# Reading an antibody interface on a carboxymuconolactone decarboxylase family protein

The target is a carboxymuconolactone decarboxylase family protein from Solirubrobacter, possibly a single domain of it.

Target sequence: MNEQLFERGIEIREKMWGPAGARDKVEAATPFSRPLEDLVTVYCFGETWGREQELSHDIRSMLTIGMLIALGRSHEIRVHVQGALANGVTIEQIREVLLHSAIYCGIPAAVDAFRNAEAVLTELGEL

The binder is an antibody Fv with a heavy chain (HC) and a light chain (LC), each numbered sequentially.

Starting design: VH: EVQLQQSGTVLARPGTSVKMSCKASGYTFTDYFMHWVKQRPGQGLEWIGSIYPENGQTNYKQKFKGKAKLTAVTSASTAYMEVNSLTNEDSAVYYCTRRSSSSKSSYWGQGTLVTVSA VL: DIQMTQTTSSLSASLGDRVTIGCRASQDIYFFLNWYQQKPDGAVRLLIYYSSKLASGVPSRFSGSGSGTHFSLTISNLEQEDIGTYFCHQRYYLPSTFGSGTKLEIK

Predicted structure:
């Protein structure tokens, strides 16, 4: 396991979701789930999200939300709407991503995406 | 800076309960898990469990489930641990501890001595 | 649970000596190993994190090494203030676990 990529992944996760959604979450892993947490931390965040010079985190967040809508991943949509705010994505930009998804993912997917985004934004006191 | 101030020594009888406190200062109490560690006299350190004060989420080592109860009062920036059904085996120093986000530091309370005697 | 073994329970050494304390994990913990010092008064201090990295404010005479299952803490140029008990601690997954400790005394 690459230590530098691990720490970079933790830094990115902490920026997006705080300590509890980062290092503490990884340390709370069971023997069954730890390999997945390691893969997510090192390769998803450390390696891929760590390429912010190529594509900045705000743009990566909007791209990620779009892909999650297309896949119908309601929980992950909520997670990444929160992370997008931490990366400087505005509520207006989030709404535009969701509206765009109605065209390319279909109305039912967009309705689910709006429901989940509104729920998390309300919980965060942003609406 | 970051400080964890624990409650004082407790002398207790078998079969009773004790509730001890850990008051945090110098950081945003709700952003970090608080951990609890047990040390019996002349022995090593044993992790008991942790609590995330923001939502009350807890993790316990299996042997402490039902024996220890972790709570937090966010308005007072204070974490609590209650140990029930005390026996001589519960006589120990109990620490609260928080790690730094960077891993370069660890913050420990001064410890609470609990003595259980008939 | 991951068991952490410190085979040496106590050490006695002279000022200026170089001492090495070992720690073994029952399974691979990669680099997720910390070393703590507990002073005689009970105060606990982080010395080393990630197996080999020096914690904030810790003198450079402390060093750590190892990965996987075998780890060591080295204290060079031993000083009077180094009296205490040294614990290894894994934070790879829950429950996090400590070694039994190595008590260091100065002759």
């Amino acid at each position: 396991m690459n230590e530098q990529l691990f720490e970079r992944g933790i830094e990115i996760r902490e920026k997006m979701w705080g300590p509890a959604g980062a290092r503490d979450k990884v340390e709370a892993a069971t023997p069954f789930s730890r390999p997945l947490e390691d893969l997510v931390t090192v390769y998803c965040f450390g390696e891929t999200w760590g390429r912010e010079q190529e594509l900045s985190h705000d743009i990566r967040s909007m791209l990620t939300i779009g892909m999650l809508i297309a896949l119908g991943r309601s929980h992950e949509i909520r997670v990444h709407v929160q992370g997008a705010l931490a990366n400087g994505v505005t509520i207006e930009q989030i709404r535009e991503v969701l509206l765009h998804s109605a065209i390319y993912c279909g109305i039912p997917a967009a309705v689910d995406a709006f429901r989940n985004a509104e729920a998390v934004l309300t919980e965060l006191g942003e609406l | 800076e970051v400080q964890l101030q624990q409650s004082g020594t407790v002398l207790a009888r078998p079969g009773t309960s004790v509730k001890m406190s850990c008051k945090a200062s110098g950081y945003t109490f709700t952003d970090y898990f608080m951990h609890w560690v047990k040390q019996r006299p002349g022995q090593g350190l044993e992790w008991i469990g942790s609590i995330y004060p923001e939502n009350g989420q807890t993790n316990y080592k299996q042997k402490f489930k039902g024996k220890a109860k972790l709570t937090a009062v966010t308005s007072a920036s204070t974490a609590y641990m209650e140990v029930n059904s005390l026996t001589n085996e519960d006589s120990a120093v109990y620490y609260c501890t928080r790690r730094s986000s960077s891993s370069k530091s660890s913050y420990w309370g001064q410890g609470t001595l609990v003595t259980v005697s008939a | 649970d991951i068991q952490m073994t410190q085979t040496t329970s106590s050490l006695s050494a002279s000022l200026g000596d170089r001492v090495t304390i070992g720690c073994r994990a029952s399974q691979d913990i990669y680099f997720f190993l910390n070393w703590y010092q507990q002073k005689p008064d009970g105060a606990v201090r982080l010395l080393i994190y990630y197996s080999s990295k020096l914690a904030s404010g810790v003198p450079s005479r402390f060093s750590g090494s190892g990965s996987g299952t075998h780890f060591s803490l080295t204290i060079s140029n031993l000083e009077q203030e180094d009296i205490g008990t040294y614990f290894c601690h894994q934070r790879y997954y829950l429950p996090s676990t400590f070694g039994s400790g190595t008590k260091l005394e100065i002759k």

The site spans helices and loops near the target's N-terminus. It offers nonpolar surface at Met1, Phe6, Pro19 and Pro31, acidic groups at Glu3, Glu7, Asp24, Glu27 and Asp38, and basic groups at Arg23 and Arg34. Below, binder residues carry HC or LC, and unlabeled residues belong to the target. All structures and binding outcomes are computed rather than measured.

## 1. HC p.Ser103Arg

HC Ser103, in CDR-H3, hydrogen-bonds to Arg23. What is modeled here is arginine in its place, and it appears to impair binding severely. The variant has no reliable pose. A long cation beside Arg23 plausibly brings both repulsion and crowding. The starting design stands.

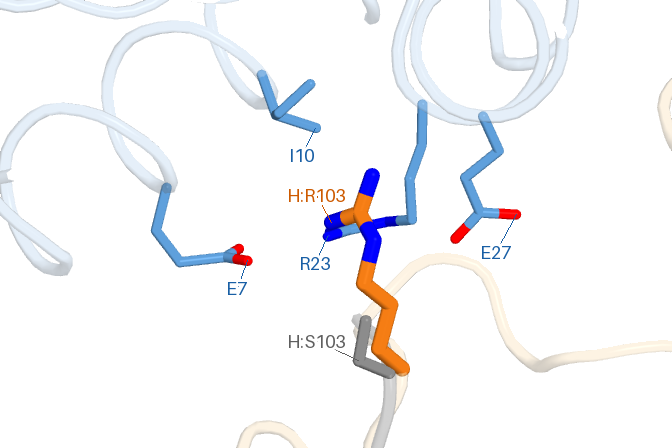
HC p.Ser103Arg is laid onto the earlier pose near Glu7, Arg23 and Glu27, with the old side chain gray, the new one orange and target residues blue. Here and below, any dashes link polar atoms that lie close in one sampled model; only those that persist from model to model count as bonds in the text.

## 2. LC p.Tyr50Arg and p.Tyr93Asp

LC Tyr50, in CDR-L2, lies against Glu3, Phe6 and Glu7 and hydrogen-bonds to Glu7 and Arg23. LC Tyr93, in CDR-L3, rests on Pro31. Together, the replacements appear strongly detrimental to binding and are dropped. The complex cannot be modeled with confidence. Losing the well-connected LC Tyr50 is a plausible cause, but the pair does not separate the two effects.

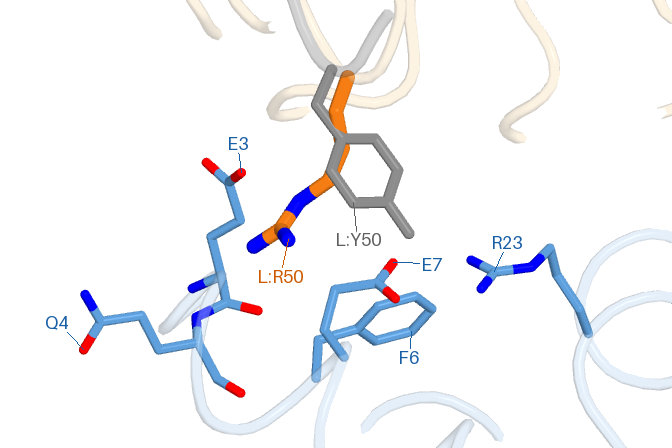
LC p.Tyr50Arg is overlaid on the earlier pose beside Glu3, Phe6, Glu7 and Arg23.

## 3. LC p.Tyr93Asn

This variant changes only the tyrosine resting on Pro31. Binding is expected to stay about level with the best design so far, which is retained. Asparagine still reaches Pro31, suggesting that this contact does not need an aromatic ring.

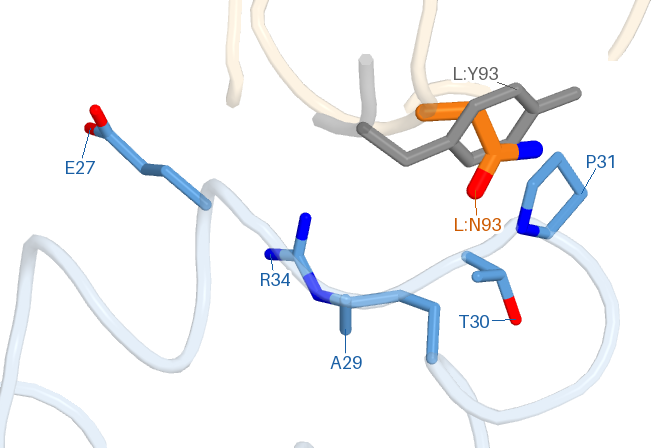
LC p.Tyr93Asn is shown with Ala29, Thr30, Pro31 and Arg34.

## 4. HC p.Ser101Asn

HC Ser101, in CDR-H3, makes a hydrogen bond involving the backbone with Arg23. Once asparagine is in the sequence, predicted affinity is far lower, so serine stays. No dependable pose emerges. The larger amide may not fit where the loop approaches the target so closely.

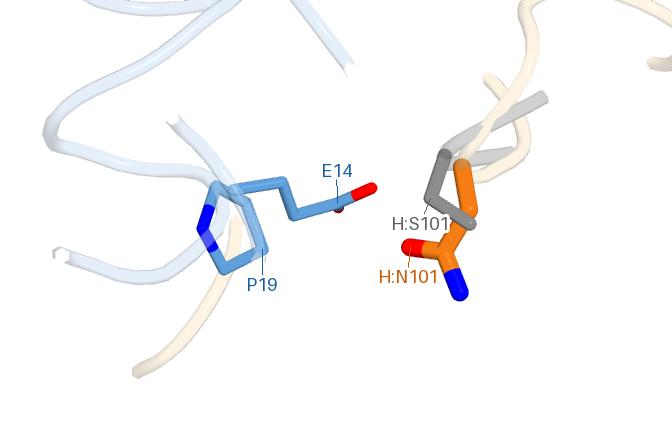
HC p.Ser101Asn is shown near Glu14 and Pro19.

## 5. HC p.Asp31Met and p.Ser103Asp

HC Asp31, in CDR-H1, only grazes Pro19 and Ala20, while HC Ser103 hydrogen-bonds to Arg23. Modeled together, the replacements appear to leave binding essentially unaffected, and neither is kept. Methionine settles against Pro19. Aspartate contacts Arg23 without the hydrogen bond and sits near the like-charged Glu27. A gain and a loss may cancel, or both may be minor.

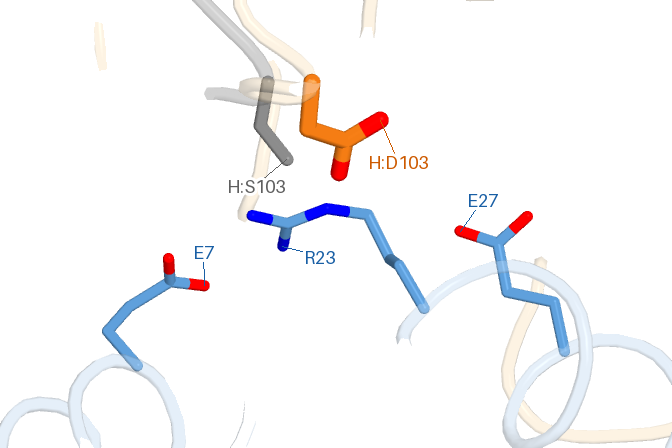
HC p.Ser103Asp is shown among Glu7, Arg23 and Glu27.

## 6. HC p.Ser102Asp

HC Ser102, in CDR-H3, has only marginal contact with Arg23. Aspartate appears beneficial to binding, and the variant becomes the best design so far. The contact remains marginal, so it does not explain the gain. Longer-range attraction to Arg23 is one possibility.

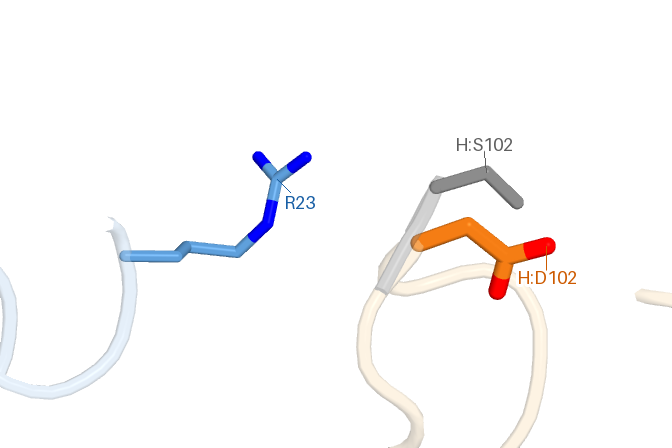
HC p.Ser102Asp is shown beside Arg23.

## 7. LC p.Phe32Tyr

LC Phe32, in CDR-L1, sits against Met1 and Phe6. With tyrosine there, binding is expected to decrease sharply relative to the best design so far, and phenylalanine stays. The variant cannot be placed reliably on the target. Its only addition is a hydroxyl, which may be crowded or lack a polar partner in this nonpolar patch.

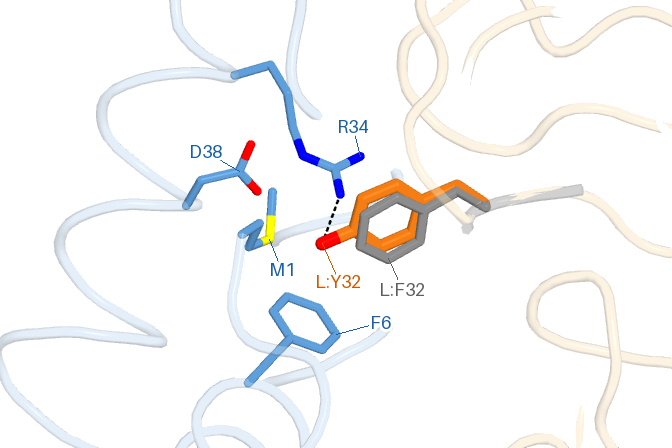
LC p.Phe32Tyr is shown with Met1, Phe6, Arg34 and Asp38.

## 8. LC p.Ser96His

LC Ser96, in CDR-L3, makes no consistent contact with the target. Once histidine is in the sequence, predicted affinity is higher, and the replacement is carried forward. Histidine lies against Glu27 and hydrogen-bonds to its backbone, probably bridging a gap that serine cannot span. Elsewhere, LC Arg91 closes against Glu27, and HC Asp31 gains contact with Pro19 and a backbone-to-backbone hydrogen bond with Ala20.

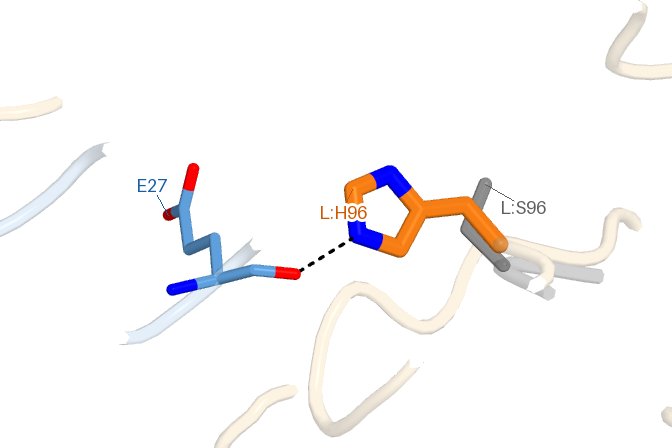
LC p.Ser96His is shown next to Glu27.

## 9. HC p.Phe33Gly and p.Ser103Lys

HC Phe33, in CDR-H1, covers Asp24 and shares a backbone hydrogen bond with it. HC Ser103 touches and hydrogen-bonds to Arg23. The modeled pair appears to impair binding and is not kept.

Glycine preserves the hydrogen bond but loses the packing. Lysine forms a salt bridge with Glu7, yet brings positive charge close to Arg23. HC Tyr52 shifts from Ala20 to Asp24 and Ala28, HC Ser101 loses its bond to Arg23, and HC Asp31 leaves Pro19. Either replacement could be responsible, although the lysine echoes the arginine in variant 1.

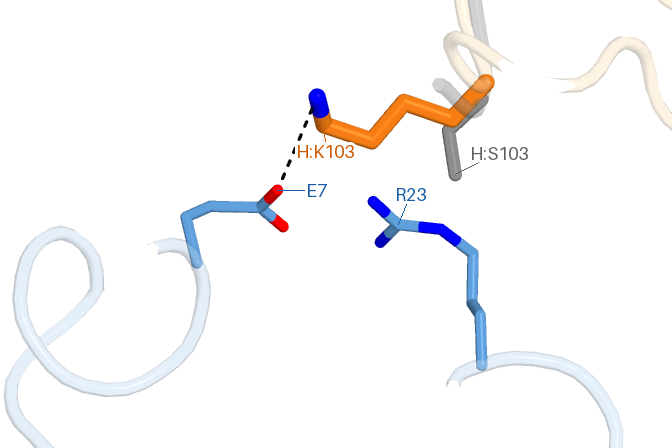
HC p.Ser103Lys is shown with Glu7 and Arg23.

## 10. HC p.Asp102Ser

HC Asp102 only brushes Arg23, and this variant restores the original serine. The reversal appears detrimental to binding, so aspartate remains. Serine touches Arg23 just as lightly. The agreement with variant 6 supports aspartate here, perhaps for its charge, although direct contacts still offer no explanation.

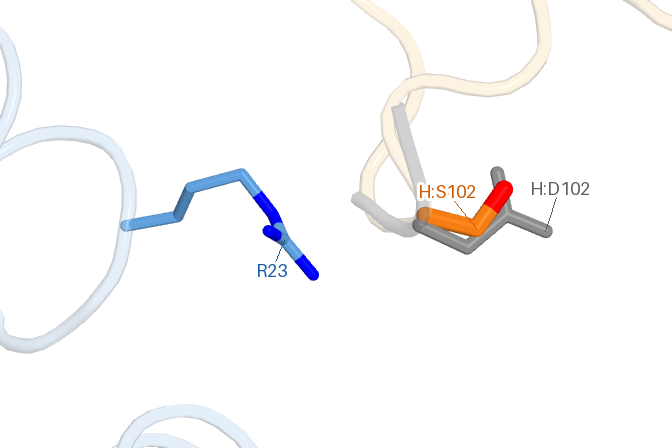
HC p.Asp102Ser is shown beside Arg23.

## 11. LC p.Phe32Ile

Here isoleucine replaces the ring that meets Met1 and Phe6. Binding is expected to stay about level with the best design so far, and phenylalanine is retained. Isoleucine only skims Met1 and Arg34. Read with variant 7, this suggests that the position tolerates a smaller nonpolar group more readily than a longer, polar-tipped one.

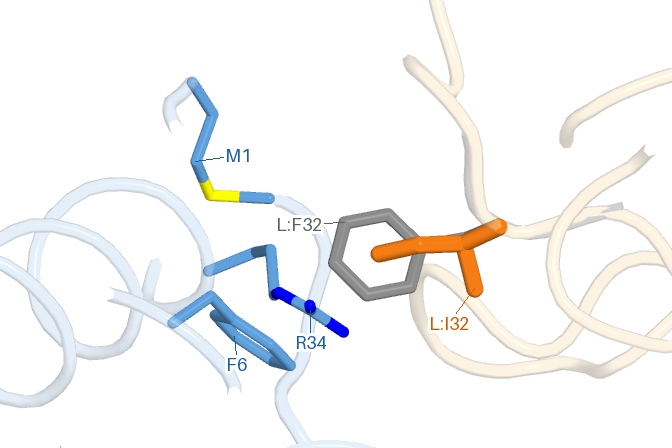
LC p.Phe32Ile is shown with Met1, Phe6 and Arg34.

## 12. HC p.Arg99Leu

HC Arg99, in CDR-H3, forms salt bridges with Asp24 and Glu27 and lies against the like-charged Arg23. Once leucine is in the sequence, predicted affinity is much lower, so arginine stays. Leucine makes no lasting target contact, and the acidic pair loses a counter-charge, which is the likely cause. LC Tyr50 gains contact with Phe6, while HC Asp31 leaves Pro19 and LC Tyr93 leaves Arg34.

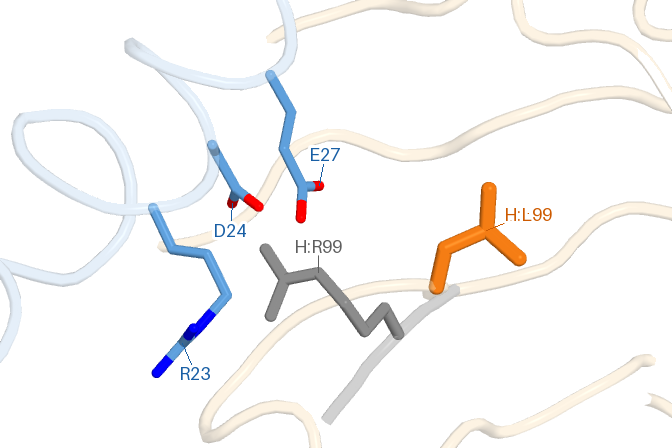
HC p.Arg99Leu is shown with Arg23, Asp24 and Glu27.

## 13. HC p.Phe33Leu

HC Phe33 provides packing and a backbone hydrogen bond at Asp24. What is modeled this time is leucine, and it appears to leave binding about the same. Both interactions persist, so a bulky aliphatic side chain seems sufficient. The best design so far keeps phenylalanine.

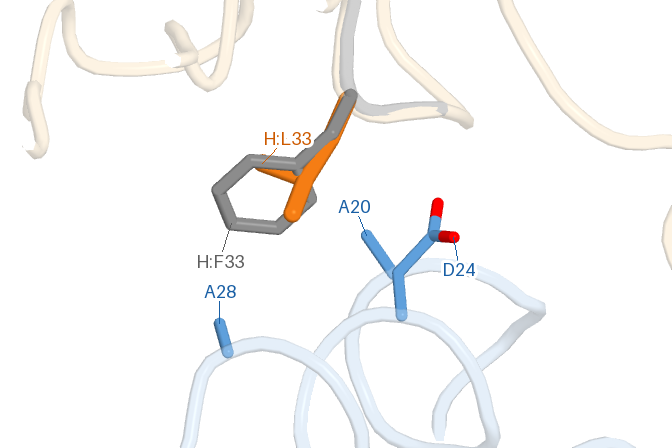
HC p.Phe33Leu is shown with Ala20, Asp24 and Ala28.

## 14. HC p.Tyr52Ile and LC p.Arg91Tyr

HC Tyr52, in CDR-H2, rests on Ala20. LC Arg91, in CDR-L3, contacts Glu27 and forms a salt bridge with it. The pair appears beneficial to binding, and both are carried forward.

Isoleucine has no stable target contact, and tyrosine stays against Glu27 without the salt bridge. HC Phe33 now extends over Ala20, Lys25 and Ala28. HC Arg99 loses its contact with Arg23 and its bridge to Asp24 but still pairs with Glu27. Broader packing may outweigh the lost ion pairs, though neither replacement can be credited alone.

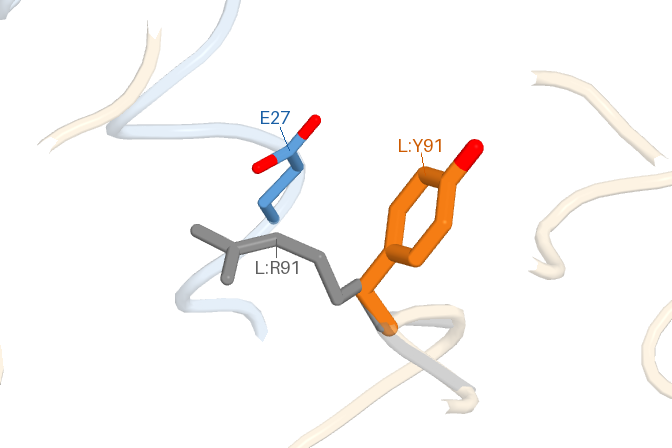
LC p.Arg91Tyr is shown next to Glu27.

## What the predictions favor

Variant 14 is the best overall, with a confidently modeled interface and far better predicted binding than the start. It carries HC p.Tyr52Ile and p.Ser102Asp, with LC p.Arg91Tyr and p.Ser96His.

Final design: VH: EVQLQQSGTVLARPGTSVKMSCKASGYTFTDYFMHWVKQRPGQGLEWIGSIIPENGQTNYKQKFKGKAKLTAVTSASTAYMEVNSLTNEDSAVYYCTRRSSDSKSSYWGQGTLVTVSA VL: DIQMTQTTSSLSASLGDRVTIGCRASQDIYFFLNWYQQKPDGAVRLLIYYSSKLASGVPSRFSGSGSGTHFSLTISNLEQEDIGTYFCHQYYYLPHTFGSGTKLEIK

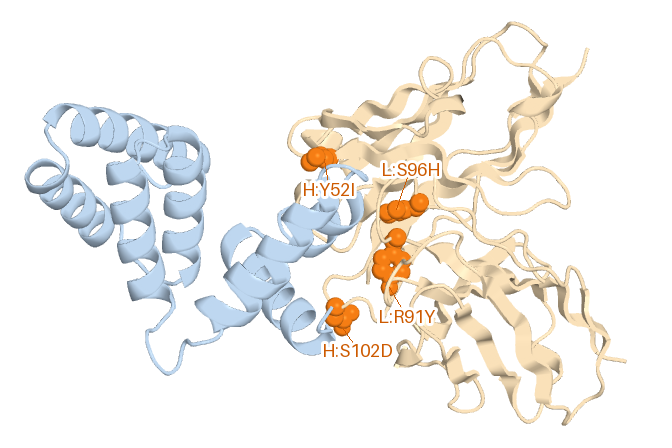
The final complex shows the target in pale blue, the binder in pale orange and the side chains that differ from the start as orange spheres.

Around Glu27, the predictions favor a salt bridge from HC Arg99 and a backbone hydrogen bond from LC His96, with LC Tyr91 alongside as part of a pair with HC Ile52. Near Arg23, they favor small serines at HC 101 and 103 and aspartate at HC 102.

The Met1 and Phe6 patch suits a nonpolar residue at LC 32. LC Tyr50 is worth preserving for its packing and hydrogen bonds, although it is never changed alone. HC 33 accepts phenylalanine or leucine over Asp24, and LC 93 accepts tyrosine or asparagine at Pro31.

The models argue against removing the charge at HC 99, enlarging HC 101, placing a long cation at HC 103 or adding a hydroxyl to the ring at LC 32.